Student: A tryptophan stands out among the arginines and leucines of this site on an RNA polymerase sigma factor 70 region 4 type 2 domain-containing protein from Nocardioidaceae.

The target is: MVRQPASRADVEELYRRHAGELRGYLYRRAGQAGADLLGEVFVVALQRLDDLPDPDVRRAWLFGVARRLLLAAQRDVRQRHDAEGERARFVEPADDHGADGDDADRAGRTAAVRAALDSLSEPDRELVRLTEWERLPIADAAVVLGLRPGTARVRLHRARRALAAHPALADLSPPRSLTRGG

The starting 64-residue minibinder is: MSEKEKEKKKYRKKIDKALKKYRKKANENPELDKDADYVLPLGIKYKRTADEESLKHFEKVTKV

Predicted structure:
């Protein structure tokens, strides 16, 4: 036998190594409903033992499965809400407070940052998150998003520049006494 | 590499380290995950300015 095929034990090891980071990734994208998809990621891995990539790509492959499950689930949730006649998407304004200056300032900064993230296309936003938060190497993030490596590098650089320069983040700069840093 | 570029690289590494620490705690405490979309773009911005004041502010923001 030239090469051992992937086995159920290999999937168990992938679970041991990666379940925690995958759960966090799923939760960050879709809350508890996202985190509830963790088991299905590994069901897919078990169903596709013969298709598991070489060990050094398996982490990226798992994130790819998780991303596909997230996108499918979010599409299904939207369709169910539409079919059920969901009228009120009354999310209370995050008007929580306590006119504490720190709390109001935090709420304003959060809104500004979300606006900056929303200015990116979903794939570019995901590319930024995978590389900056999940800490995937750019080559692995490219695999997750189905991008050629050169394309992923260019888009990541562009997305980072757009975020750093976004007007909504201008008010989040350090105090003015830092002008010499620039 | 110029002295200015060396100094920026130093602060960029420290800001990245602060982000890494915050991420580790967020993975252990899901309530911190709601702040991840706030912390991540700010980290990107400060890694470009890469100075002492950016680091100080980022360390305050990522304190848990």
């Amino acid at each position: 036998m030239v090469r051992q095929p992937a086995s159920r034990a290999d999937v168990e090891e992938l679970y041991r190594r990666h379940a925690g980071e995958l759960r966090g990734y799923l939760y960050r994208r879709a809350g508890q409903a996202g985190a509830d998809l963790l088991g299905e990621v590994f069901v897919v891995a078990l169903q596709r033992l013969d298709d598991l990539p070489d060990p050094d790509v398996r982490r990226a492959w798992l994130f790819g499965v998780a991303r596909r499950l997230l996108l499918a689930a979010q599409r299904d949730v939207r369709q169910r809400h539409d079919a059920e006649g969901e009228r009120a998407r009354f999310v209370e304004p995050a008007d929580d407070h306590g006119a504490d200056g720190d709390d109001a300032d935090r709420a304003g900064r959060t809104a500004a940052v979300r606006a900056a993230l929303d200015s990116l296309s979903e794939p570019d936003r995901e590319l930024v998150r995978l590389t900056e938060w999940e800490r995937l190497p750019i080559a692995d993030a490219a695999v997750v998003l189905g991008l050629r490596p050169g394309t992923a590098r260019v888009r990541l650089h562009r997305a980072r520049r757009a975020l750093a320069a976004h007007p909504a983040l201008a008010d989040l700069s350090p105090p003015r006494s830092l002008t010499r840093g620039g | 590499m110029s002295e200015k570029e060396k100094e920026k690289k130093k602060y960029r590494k420290k800001i990245d380290k602060a982000l890494k620490k915050y991420r580790k705690k967020a993975n252990e405490n899901p309530e911190l995950d709601k702040d991840a979309d706030y912390v991540l773009p700010l980290g990107i911005k400060y890694k470009r300015t890469a100075d002492e004041e950016s680091l100080k502010h980022f360390e305050k923001v990522t304190k848990v």

How do they meet?

Tutor: That tryptophan, target Trp133, is surrounded by Leu19, Tyr22, Arg23 and Ala26 from binder helix 1, and Ala36 and Leu40 from helix 2. Helix 2 also covers a nonpolar patch and pairs its aspartates with target arginines. Every structure and binding effect here is a computed prediction, not a measurement.

Student: What does the binder swap Asp51Glu do?

Tutor: It is computed to be unfavorable. Asp51 sits in a loop with no lasting target contact, yet with the longer glutamate the binder cannot be placed reliably. The contacts don't explain why.

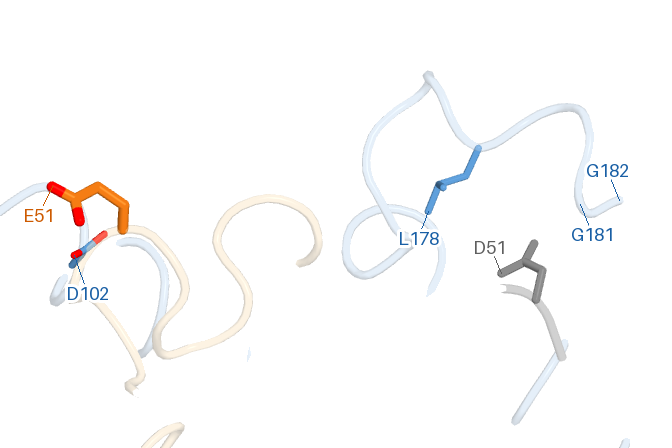
Asp51Glu overlaid on the parent pose, with the old side chain gray, the new one orange, and target residues including Asp102 and Leu178 blue. Throughout, dashed lines are the polar contacts of just the one model drawn; a bond that most other predictions lack is treated as absent in the text.

Student: And Leu42Pro, in helix 2?

Tutor: That is expected to hurt. Leu42 rests against target Leu172, while the variant's placement is uncertain. Proline lacks a backbone amide hydrogen and probably disturbs the helix.

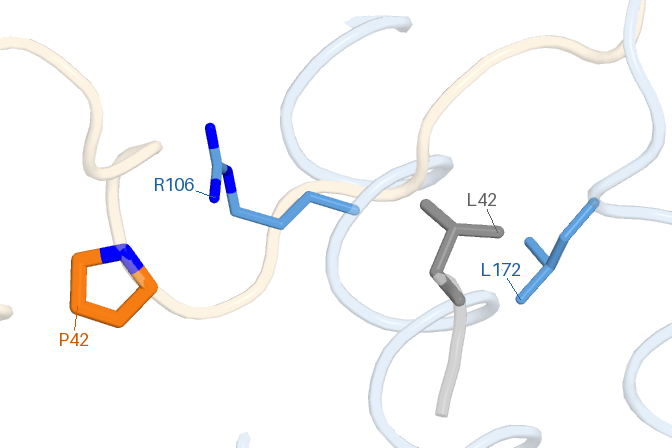
Leu42Pro overlaid on the parent pose, near target Arg106 and Leu172.

Student: What about Asp16Pro, in helix 1?

Tutor: The calculation disfavors it. Asp16 forms a salt bridge with target Arg135, and no dependable pose emerges with proline. Lost charge or helix strain could be responsible.

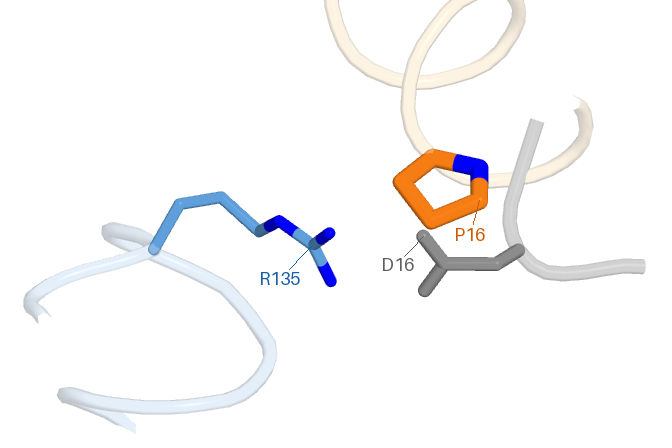
Asp16Pro overlaid on the parent pose, beside target Arg135.

Student: Suppose one step combines Pro30Leu, Tyr38Trp and Glu53Trp?

Tutor: It is predicted to be damaging. In helix 2, Pro30 grazes target Tyr27, and Tyr38 hydrogen-bonds to target Arg109 and lies against Val113. Glu53, in helix 3, touches target Leu178. The larger side chains may fit poorly, but the pose is unclear and no single swap can be blamed.

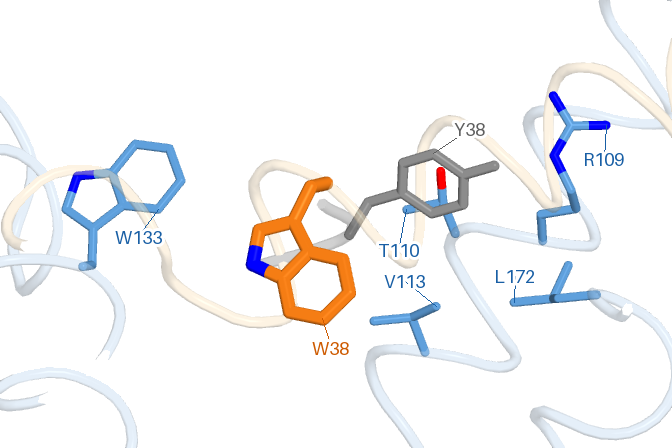
Tyr38Trp overlaid on the parent pose, near target Arg109, Val113 and Leu172.

Student: How does Arg48Gln fare?

Tutor: It is computed to be favorable, and it joins the parent sequence, the design that later swaps build on. Arg48, in helix 2, touches target Arg161 and Ala164, while glutamine keeps only Ala164. Removing a positive charge beside a target arginine plausibly eases repulsion.

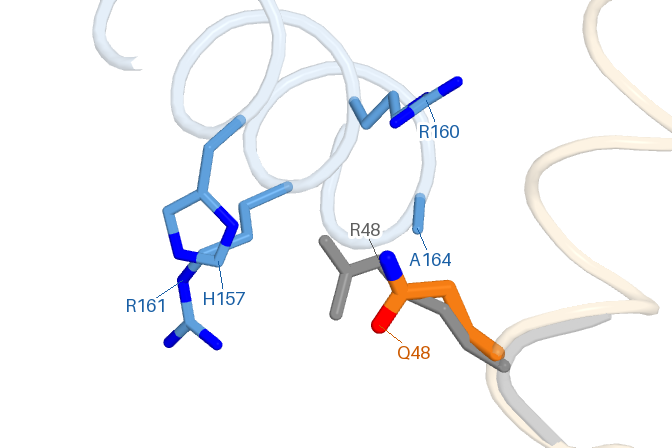
Arg48Gln with target Arg160, Arg161 and Ala164.

Student: What of Asp37Ile, Lys45Thr and Lys56Leu together?

Tutor: They are strongly disfavored by the calculation. Asp37 forms a salt bridge with target Arg129, Lys45 hydrogen-bonds to the backbone of target Leu169, and Lys56, in helix 3, has no regular partner. The variant has no trustworthy pose, perhaps because both polar links from helix 2 are removed.

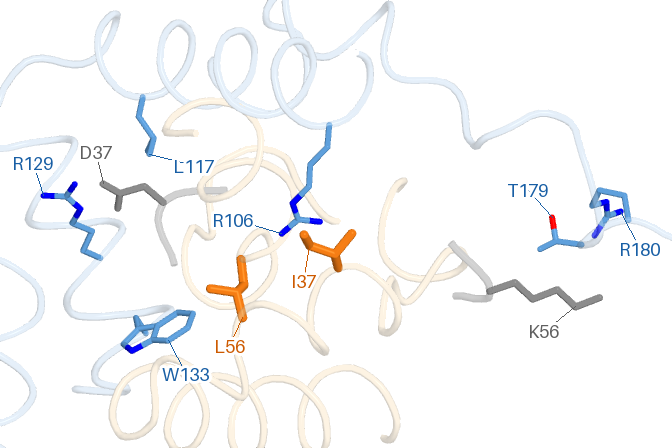
Asp37Ile and Lys56Leu overlaid on the parent pose, with target Leu117, Arg129 and Arg180.

Student: And Arg23Ala with Tyr38Arg and Leu40Thr?

Tutor: That step is expected to hurt badly. Arg23 hydrogen-bonds to the backbone of target Trp133, Leu40 nestles against target Arg129, Glu132 and Trp133, and Tyr38 meets target Arg109. The new arrangement is uncertain, but the swaps probably uncover the tryptophan and bring positive charges together.

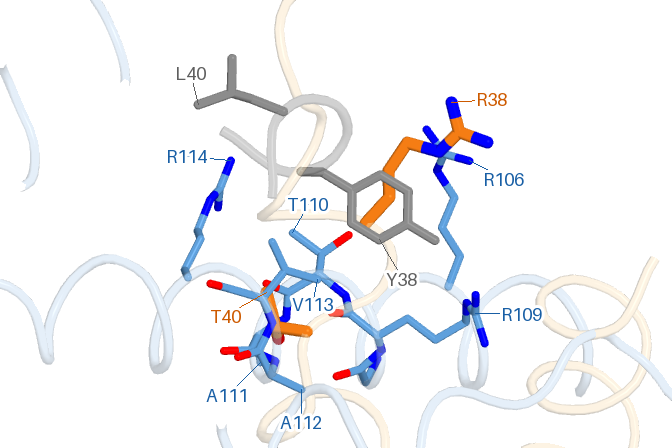
Tyr38Arg and Leu40Thr overlaid on the parent pose, near target Arg106, Arg109 and Val113.

Student: What happens with Lys45Leu alone?

Tutor: It is predicted to be very damaging. Lys45 both leans on target Leu169 and bonds to its backbone, and the variant cannot be positioned with confidence. Leucine's side chain can pack but cannot donate a hydrogen bond, suggesting that lysine's reach and polar tip matter.

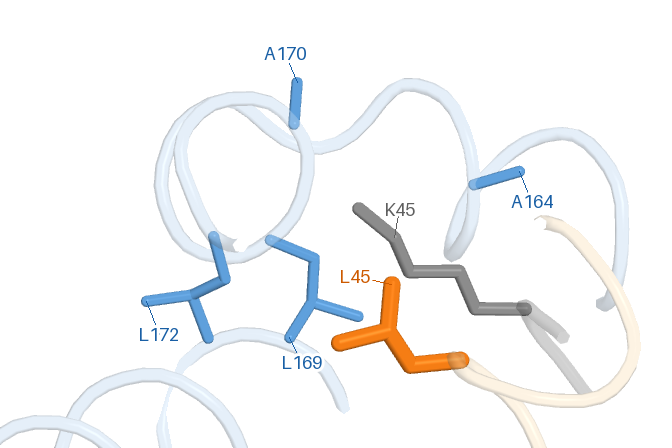
Lys45Leu with target Ala164, Leu169 and Leu172.

Student: How about Lys20Asn, Pro41Ile and His57Lys?

Tutor: The combination is predicted to be highly advantageous, and all three enter the parent sequence. Pro41 touches target Val113, Leu117 and Leu169; isoleucine keeps these, adds Leu163 and probably steadies helix 2. In helix 1, Lys20 crowds the like-charged target Arg135, which asparagine only brushes. In helix 3, His57 touches target Pro174, whereas lysine finds no steady partner.

The pose also shifts: binder Arg23 pairs with target Glu21 but nears Arg59, and binder Lys45 stops packing against target Leu169. Better filling and less repulsion are plausible causes, though the credit can't be divided.

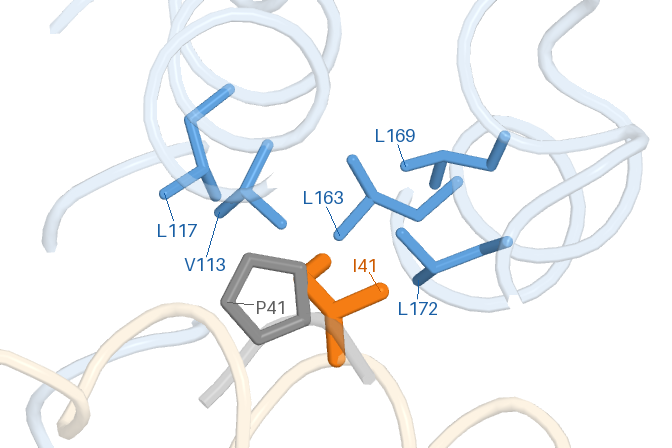
Pro41Ile with target Val113, Leu117, Leu163 and Leu169.

Student: What does Ile44Asp do in helix 2?

Tutor: It is computed to be very unfavorable. Ile44 lies against target Glu132 and Arg160. Aspartate gains a salt bridge to that arginine but sits close to the negative glutamate, and binder Val39 loses touch with target Trp133. Repulsion and lost packing seem to outweigh the new pair.

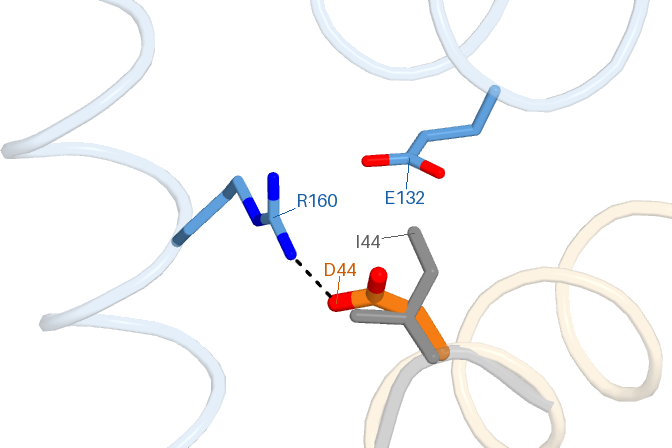
Ile44Asp with target Glu132 and Arg160, the old binder overlaid on the new pose.

Student: And Asp16Glu, Asp33Ile and Asp37Phe?

Tutor: The calculation heavily disfavors them. These aspartates pair with target Arg135, Arg28 and Arg129, respectively, and the variant finds no convincing pose. Losing two negative charges on helix 2 is a likely cause, though the longer glutamate may contribute.

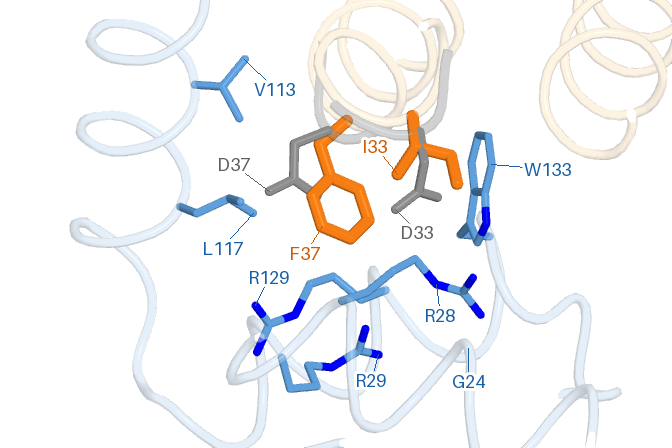
Asp37Phe and Asp33Ile with target Arg28, Leu117 and Arg129.

Student: What comes of Ala26Lys, Leu32Asn and Lys47Gly?

Tutor: They are expected to hurt greatly. Ala26 fits against target Trp133, which lysine only skims. In helix 2, position 32 has no steady target contact either way, while glycine removes Lys47's salt bridge with target Glu132. Those losses, and perhaps a floppier helix, could account for it.

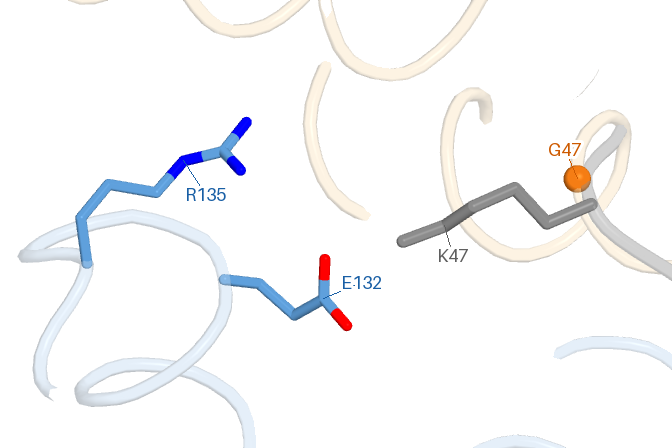
Lys47Gly with target Glu132 and Arg135.

Student: How is Leu40Tyr judged?

Tutor: It is predicted to be tolerated, with about the same result, so the parent sequence keeps leucine. Both side chains contact target Arg129, Glu132 and Trp133. The ring apparently fits, although binder Val39 and Ile41 lose contact with target Trp133 and Leu163, respectively.

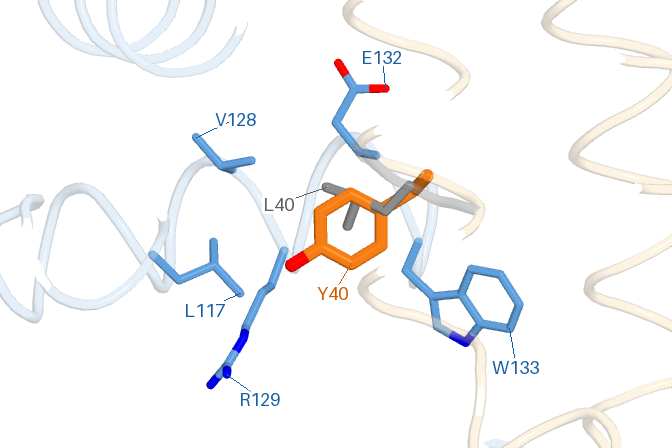
Leu40Tyr with target Arg129, Glu132 and Trp133.

Student: What about Asp33His, Asp35Leu and Ala36Arg, all in helix 2?

Tutor: That step is predicted to be severely damaging. Histidine touches target Tyr27 and Arg28 but lacks Asp33's salt bridge to the latter. Leucine gives up Asp35's bridge to target Arg106. Arginine keeps Ala36's contact with target Trp133 and bonds to the backbone of target Arg28, which seemingly cannot offset a more positive binder facing arginines.

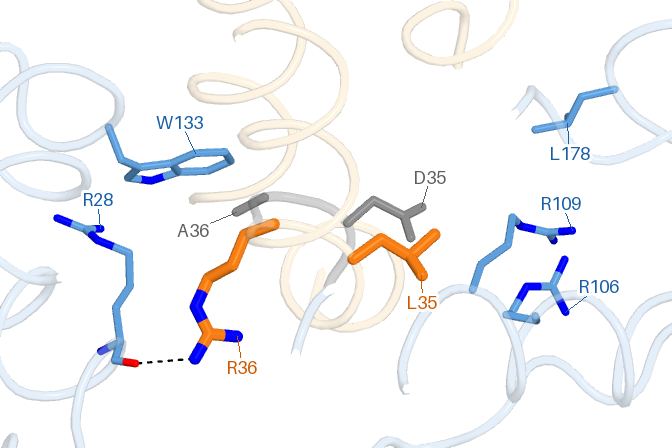
Asp35Leu and Ala36Arg with target Arg28, Arg106 and Trp133.

Student: And Asp16Glu with Gln48Asp and Val61Ile?

Tutor: Together they are computed to be unfavorable. Glutamate keeps Asp16's charge but hardly meets target Arg135. Position 48 still touches target Ala164, while position 61, in helix 3, keeps target Pro174 and loses Leu178. Binder Arg23 also parts from target Glu21. The lost salt bridges may matter, but no swap is isolated.

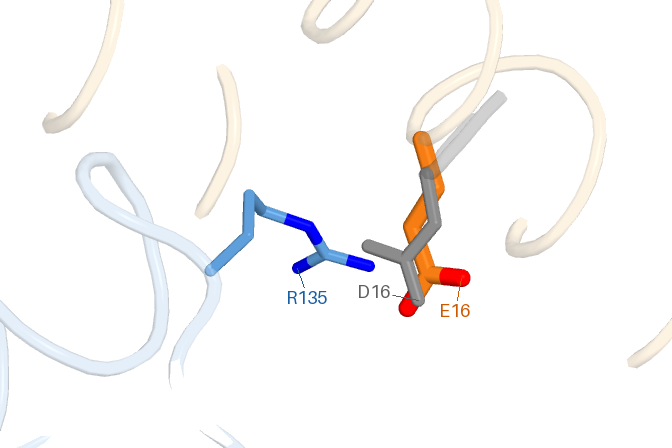
Asp16Glu beside target Arg135.

Student: What does Leu42Phe do?

Tutor: It is expected to be roughly neutral, and leucine stays. Either side chain rests on target Leu172. Elsewhere, binder Pro30 and Glu31 gain contact with target Tyr27, while binder Asp16 loses its bridge to target Arg135. Given the proline result, position 42 seems to suit nonpolar residues that preserve the helix.

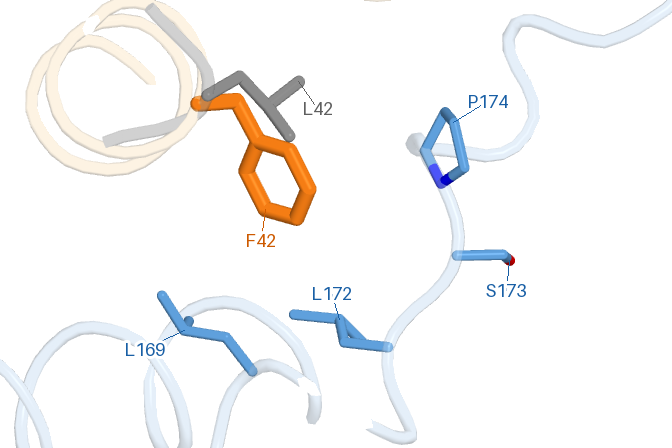
Leu42Phe with target Leu169, Leu172 and Pro174.

Student: Which design comes out best overall?

Tutor: The one carrying Arg48Gln, Lys20Asn, Pro41Ile and His57Lys, which the calculation strongly favors over the start.

Its sequence is: MSEKEKEKKKYRKKIDKALNKYRKKANENPELDKDADYVLILGIKYKQTADEESLKKFEKVTKV

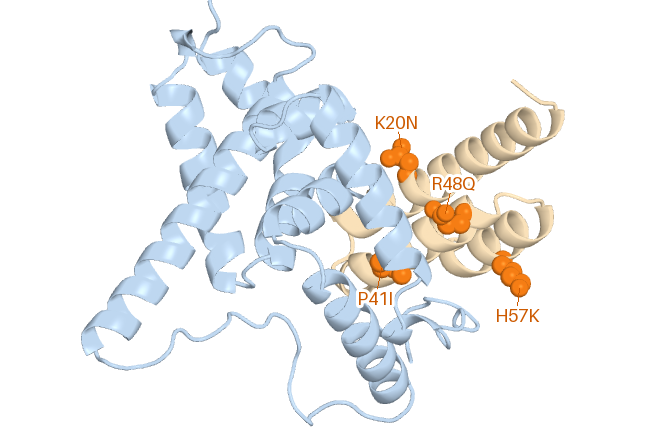
The final complex, with the target pale blue, the binder pale orange and side chains that differ from the start as orange spheres.

Student: So what does this target want from a binder?

Tutor: The predictions favor a nonpolar center edged with matched charges. Binder Leu19, Tyr22, Val39, Leu40 and the small Ala26 and Ala36 enclose target Trp133. A branched nonpolar residue at binder position 41 fills the patch around target Val113 and Leu117, with binder Tyr38, Leu42 and Ile44 alongside. Tyrosine at 40 or phenylalanine at 42 is accepted without gain.

Around that center, they favor binder aspartates at 16, 33, 35 and 37 facing target arginines, Lys47 facing target Glu132, and the binder's long donors Arg23 and Lys45 reaching the target backbone. Neutral glutamine is preferred to arginine at 48, and a neutral residue may also suit 20.

They argue against proline at helical positions 16 and 42, aspartate at 44, leucine at 45, and combinations that trade away salt bridges or strip packing from the target's tryptophan.